Editing a minibinder against 7,8-dihydroneopterin aldolase

The target, 7,8-dihydroneopterin aldolase from Hyphomicrobiales: MSGRYTITMKNCAFYAYHGVLPEEERMGQRFFVDVTVDVDDAAALADDFTNAVDYGGLYPVVGAVVTERRFQLIEALAAAIAEAVAAYHQAITRVEVAVRKPSVPIPGILDHVEARLVRDVR

The starting design, a 71-residue helical minibinder: ESDIQLYAKLAMRIARESKNAEVAIHVLAKAFGVIVDYLIVNNGSDEDYKELGEIYEEFIEVIKEVARAEQ

Modelled complex:
């Protein structure tokens, strides 16, 4: 059985040092990530764990990008995550990434700033 | 000067620049959470937590300063 479906890992939290300001780079903070992948395969729909997209393996792929690299802009971080996720499994056809930064250094009230992007995979 | 003190000073500067007590409280509360997360992740020492307490008192004084200036 083939089919198209979506998997989302929502609100993944990582401690990292992204940001423009020296204070952000030195101290770091938690960043929150959503990853949605569109998948075109039969494995998961046929209850075939061995060949299905394994989000247990995908989570550390995302974590490696967030924690082992540093970006000034969360847009660039989101792009790097999408690239790594796109390469994770042949059945992934589309990746959507959101990165949230909850402590924004501006004189205003907001919960976070979010950068969201979509990458079509070929 | 410690990384947490530098971050606290940035937050206090932003809070003062807002000239609004509600904004100042929000900015400083967010910053305090970041500093706490940092200490937890980096296994902060007793001295670090003592410094955190001093930062808390500085935050309170900034909030009072901004609130008084609003009137």
């Amino acid at each position: 059985m083939s089919g198209r479906y979506t998997i989302t890992m929502k609100n993944c939290a990582f401690y990292a040092y992204h940001g423009v300001l020296p204070e952000e780079e030195r101290m770091g903070q938690r960043f929150f990530v959503d990853v949605t992948v569109d998948v075109d395969d039969a494995a998961a729909l046929a209850d075939d764990f061995t060949n299905a997209v394994d989000y247990g393996g995908l989570y550390p792929v995302v974590g490696a990008v967030v924690t082992e690299r540093r970006f000034q802009l969360i847009e660039a971080l989101a792009a790097a995550i999408a690239e790594a996720v796109a390469a994770y499994h042949q059945a992934i056809t589309r990746v959507e990434v959101a990165v949230r930064k909850p402590s924004v250094p501006i004189p205003g009230i907001l919960d976070h700033v979010e950068a969201r992007l979509v990458r079509d995979v070929r | 000067e410690s990384d947490i003190q530098l971050y606290a000073k940035l937050a206090m500067r932003i809070a003062r620049e807002s000239k609004n007590a509600e904004v100042a409280i929000h900015v400083l509360a967010k910053a305090f959470g970041v500093i706490v997360d940092y200490l937890i992740v980096n296994n902060g020492s007793d001295e670090d937590y003592k410094e955190l307490g001093e930062i808390y008192e500085e935050f309170i004084e900034v909030i009072k300063e901004v609130a008084r200036a609003e009137q």

The site on the target has two main parts. One combines a helix bearing E23, R26 and M27 with nearby L21 and the strand residues Y15, Q29 and R30. The other is a loop from P102 to D111, with a largely nonpolar stretch at P105, I106, P107, G108 and I109. The binder meets both parts with its first two helices.

None of these binders has been made or tested, so all structures and binding effects are predictions. Each variant is built from the best design so far, called the working design, and compared with it.

What does I14N+E22W+H26Y do to the starting design? Predicted affinity decreases sharply. All three binder positions originally meet the target loop: I14 lies against P105, I106 and P107, E22 and H26 rest on I109, and H26 hydrogen bonds to the L110 backbone. The variant has no reliable bound structure. A polar asparagine may suit this surface poorly, or the larger rings may crowd it, but their effects cannot be separated.

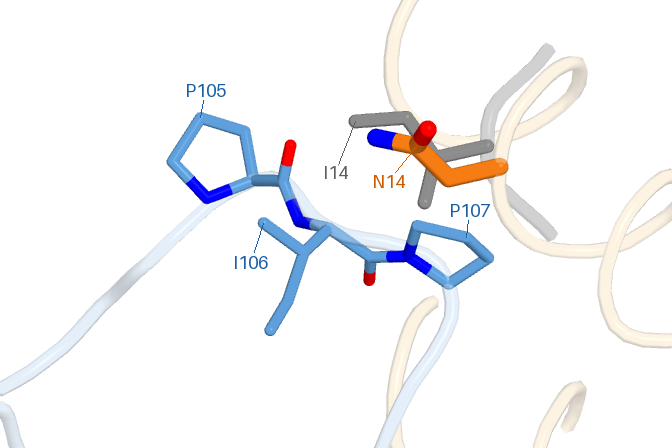
I14N beside target P105, I106 and P107, with the old side chain in gray, the new one in orange and target residues in blue. Here and below, any dashes link polar atoms that lie close in one sampled model; the discussion ignores those that don't recur across predictions.

How does D37Q fare? It gives a poorer predicted binder. D37, on the binder's second helix, forms a salt bridge with target R30. Glutamine can hydrogen bond but has no negative charge to pair with arginine. That is a likely cause, although the variant's placement is too uncertain to confirm it.

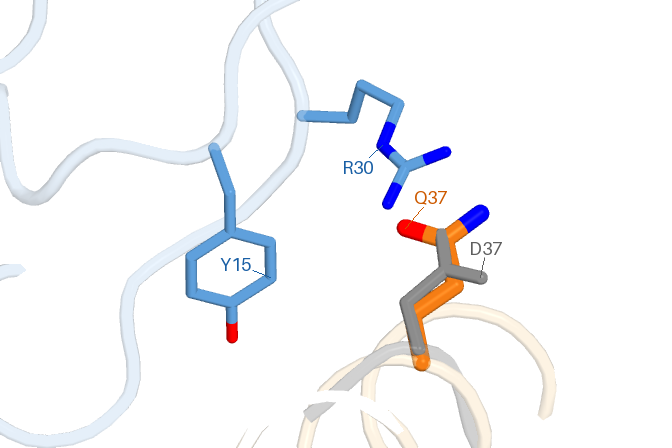
D37Q with target Y15 and R30.

What happens with Y7V+E22S? There is a large decrease in predicted affinity. Y7, on the binder's first helix, lies against target E23 and M27 and hydrogen bonds to S103, linking both parts of the site. Valine lacks that reach and the hydroxyl, while serine at binder position 22 offers target I109 less surface. No dependable complex emerges, and this variant alone cannot say which edit matters.

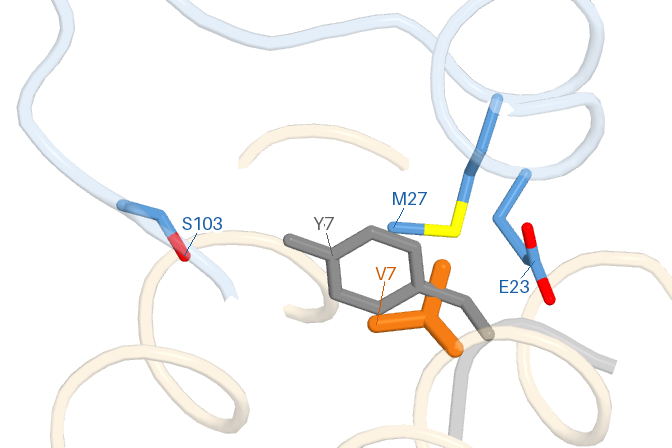
Y7V among target E23, M27 and S103.

And what about I4V+E22S? Predicted affinity is essentially unchanged, and the starting design remains the working design. Binder I4 and E22 rest on target M27 and I109 respectively, whereas their shorter replacements only graze them. Both contacts therefore look dispensable, which points to Y7V as the likely source of the previous loss.

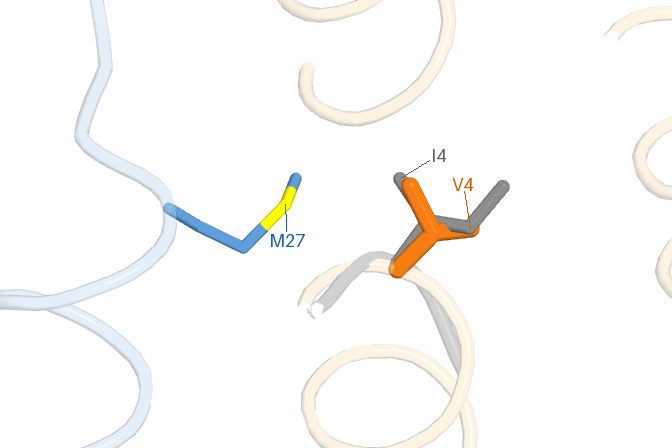
I4V next to target M27.

Where does L6I+H26M lead? To a much poorer predicted binder, with no trustworthy position on the target. Binder L6 only brushes target E23 and R26, but H26 contacts target I109 and hydrogen bonds to the L110 backbone. Methionine cannot readily replace that bond, so H26M is the stronger suspect, though the pair does not isolate it.

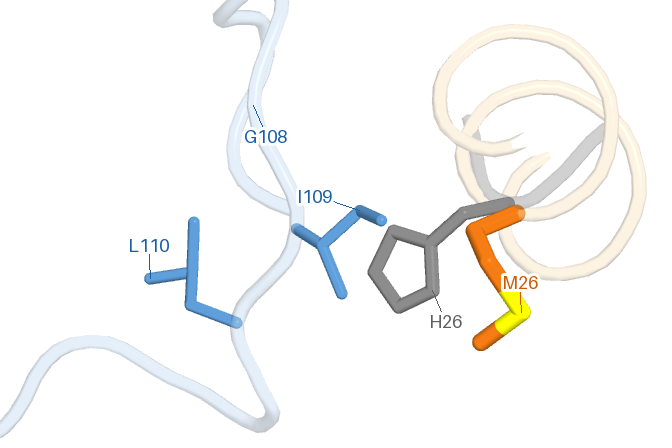
H26M beside target G108, I109 and L110.

What is the effect of Y38H? Predicted affinity increases, and the edit joins the working design. On the binder's second helix, the tyrosine lies against target Y15 and M27. Histidine keeps the M27 contact and adds a hydrogen bond to that residue's backbone. The smaller polar ring seems to gain more from this bond than is lost in packing against Y15 and between binder V34 and target M27.

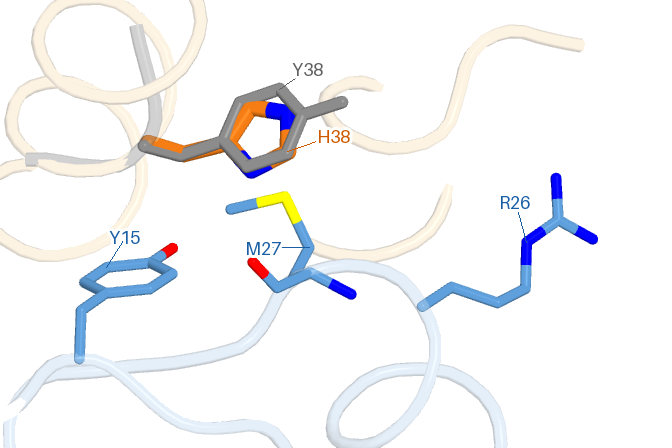
Y38H with target Y15, R26 and M27.

How does the new working design take S18I? It becomes a far poorer predicted binder. S18, on the binder's first helix, makes only glancing contact with target P107. Isoleucine might seem a natural partner for proline, yet the variant cannot be placed reliably. One possibility is that there is too little room for a bulky, branched side chain.

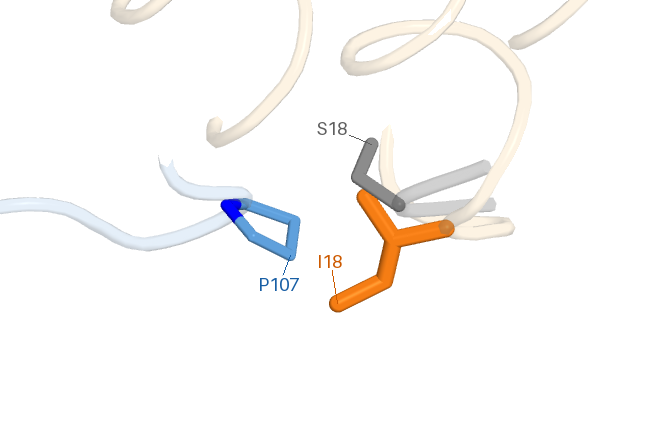
S18I next to target P107.

Does reversing a charge with E1R matter? Predicted affinity stays about level, and the edit is not kept. The binder's first residue sits in a loop and only skims target R26, whether it is glutamate or arginine. Charge probably counts for little at such a loosely engaged chain end.

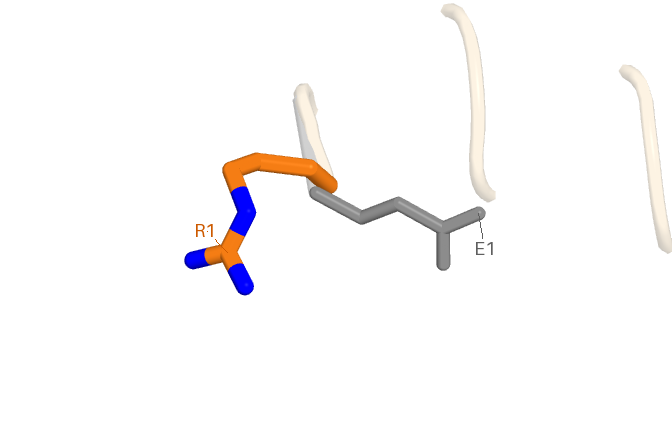
E1R, with no target residue close enough to draw.

What comes of Y7I? Predicted affinity decreases steeply, and no convincing complex is found. Isoleucine is hydrophobic, but it cannot hydrogen bond to target S103 or present a flat ring to E23 and M27. Together with the valine variant, this suggests that binder position 7 needs tyrosine's shape, its hydroxyl or both.

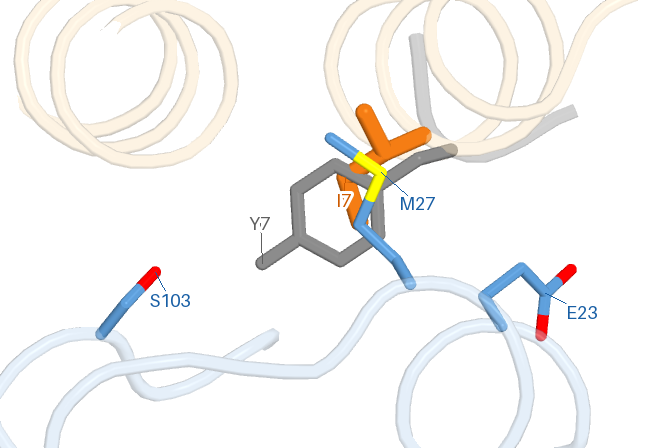
Y7I among target E23, M27 and S103.

How does D37S compare with the working design? It is a much poorer predicted binder, with an uncertain binding geometry. Serine is short and neutral, so it cannot maintain binder D37's salt bridge to target R30. A longer and a shorter neutral side chain have now both fallen short, making the negative charge the likely requirement.

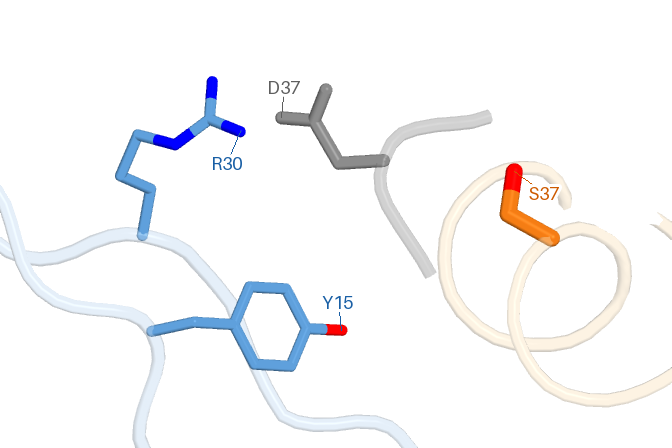
D37S laid onto the earlier design's pose, with target Y15 and R30.

What do the conservative edits E22D+V27I+I35V add up to? Predicted affinity decreases. All sit on the binder's second helix. The shorter D22 loses most of its contact with target I109, and V35 still meets target M27. Binder I27 presses on target P107, where valine only grazed I106 and G108. The contacts offer no clear culprit, but they show that gaining one does not guarantee an improvement.

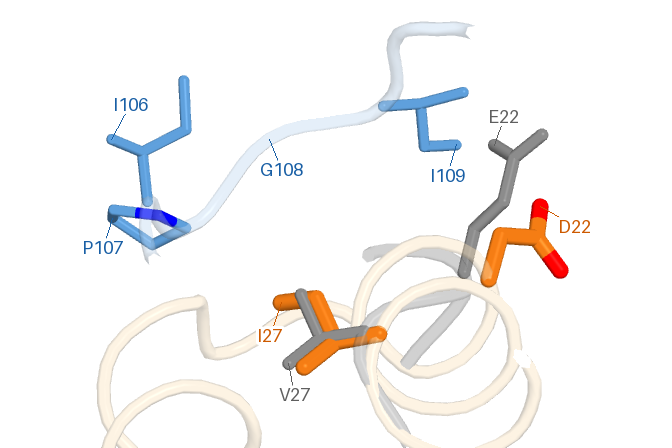
V27I+E22D beside target I106, P107, G108 and I109.

What follows from A11M? The variant is a better predicted binder and becomes the working design. Alanine at this spot on the binder's first helix has no consistent contact with the target, whereas methionine reaches target P105. A flexible nonpolar chain suits the face of a proline ring, and it plausibly extends the patch that binder I14 already covers.

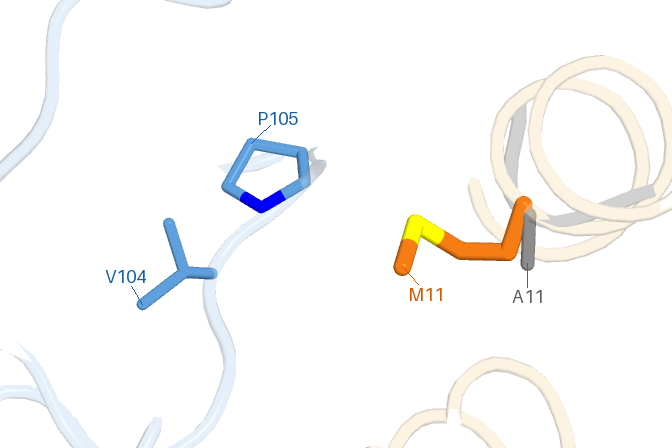
A11M with target V104 and P105.

How does S18P+H26Y+V27F turn out? Predicted affinity decreases greatly, leaving no reliable structure to inspect. In the working design, S18 now rests on target P107, H26 meets target I109 and the L110 backbone, and V27 brushes target I106 and G108. Proline could distort the first helix, and the larger rings could crowd the target loop. Any of these might be responsible.

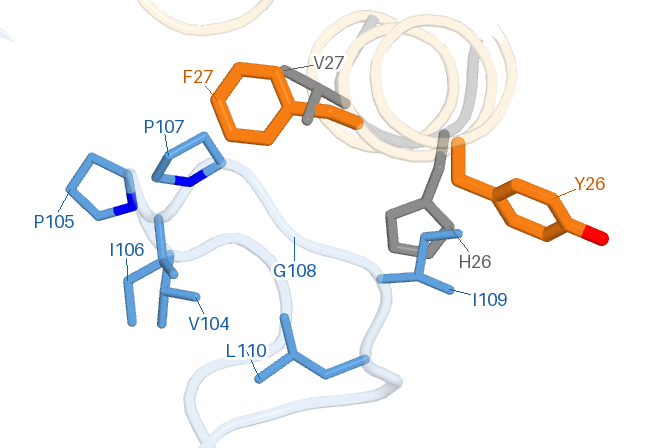
H26Y+V27F along the target stretch from V104 to L110.

What does I4L+L6G bring? An increase in predicted affinity, so both edits are carried forward. On the binder's first helix, L4 lies against target M27 as isoleucine did. G6 keeps a faint contact with target E23 and loses the one with R26. These small changes do not explain the gain, particularly as glycine usually makes a helix less stable.

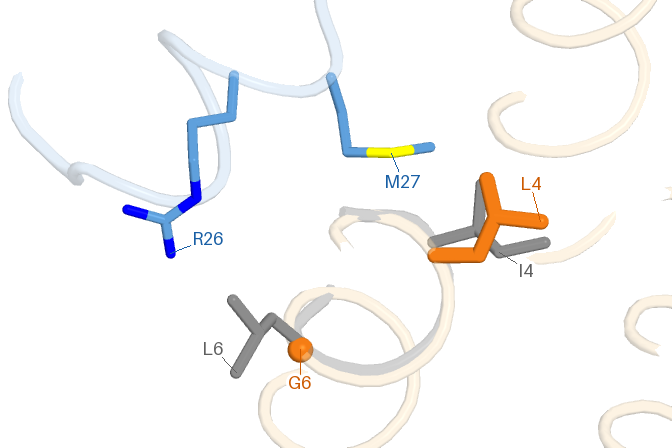
I4L+L6G near target R26 and M27.

How about L10M+I14M? This is a poorer predicted binder. Binder M10 reaches target L21 as well as E23, and M14 keeps isoleucine's contacts with target P105, I106 and P107. The losses come elsewhere: binder Y7 no longer hydrogen bonds to target S103, and binder S18 and V34 lose their packing against target P107 and Q29 respectively. The longer side chains may shift how the binder sits.

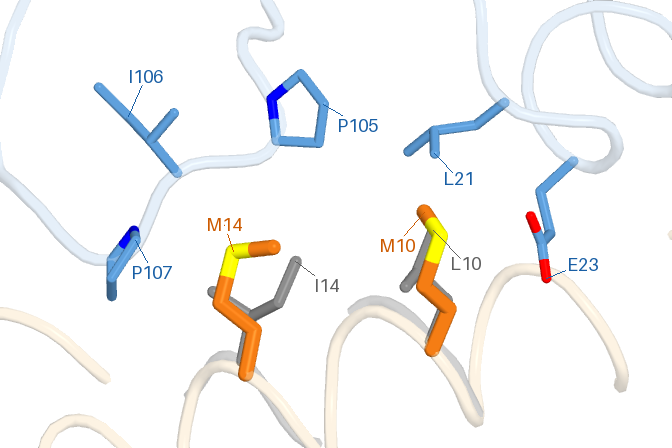
L10M+I14M with target L21, E23, P105, I106 and P107.

What changes with V23I? Predicted affinity holds roughly steady, and the working design keeps valine. Either side chain on the binder's second helix lies across target P107, G108 and I109. The extra carbon finds no new partner, and binder S18 loses its packing against P107, so the larger residue seems tolerated without offering an advantage.

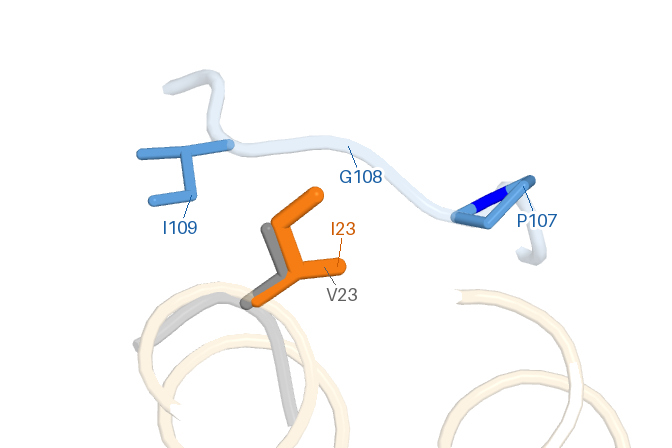
V23I against target P107, G108 and I109.

What is the result of F32T+I40E+D48E? Predicted affinity increases, and all three edits are kept. Binder positions 32, on the second helix, and 48, on the third, have no lasting target contact before or after. I40 has none either, while E40 just reaches target R30. An added negative charge near that arginine may help, but the contact is too faint to explain the result, and no edit is isolated.

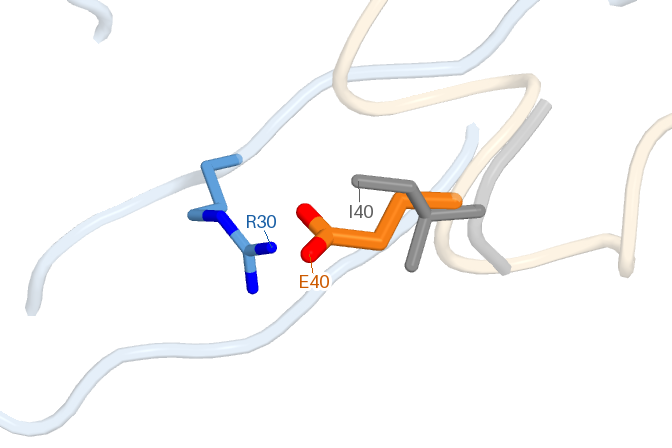
I40E near target R30.

That variant is the best overall and a far better predicted binder than the start, with a confidently modelled interface. It carries I4L+L6G+A11M+F32T+Y38H+I40E+D48E.

The final design: ESDLQGYAKLMMRIARESKNAEVAIHVLAKATGVIVDHLEVNNGSDEEYKELGEIYEEFIEVIKEVARAEQ

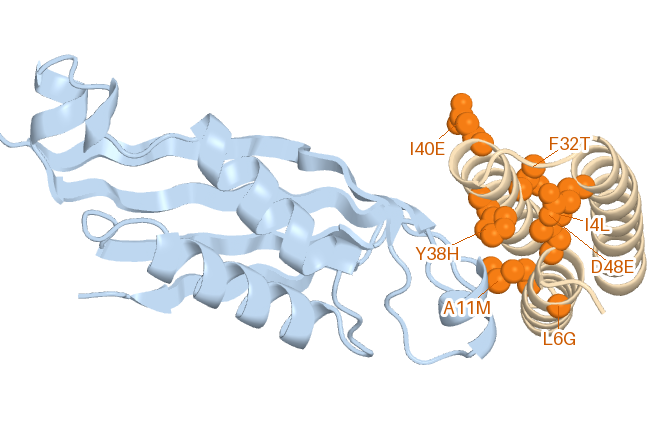
The final complex, with the target in pale blue, the binder in pale orange and side chains that differ from the start as orange spheres.

Against this target, the predictions favor nonpolar coverage of the loop from P105 to I109. Binder M11 and I14 supply it from the first helix, and valine or isoleucine at position 23 from the second, with a small serine at 18 beside target P107. Across the rest of the site, binder L10 meets target L21 and E23, while binder V34, I35 and V41 meet target Q29, M27 and Y15 respectively.

They also favor specific polar partners: tyrosine at binder position 7 for target S103, aspartate at 37 for target R30, and histidine at 38 for the target M27 backbone and, in the final model, Y15. Histidine at 26 looks worth keeping for the target L110 backbone, although it is only ever changed alongside other residues. Binder D3 pairs with target R26, and binder K30 bonds to the target backbone at P102 and D111, but no variant tests either.

The changes to avoid, as far as these predictions go, are branched aliphatic residues at binder positions 7 and 18, neutral replacements at 37, and methionines at 10 and 14 together. Added bulk at 27 also calls for caution, while positions 1, 4 and 22 appear more forgiving.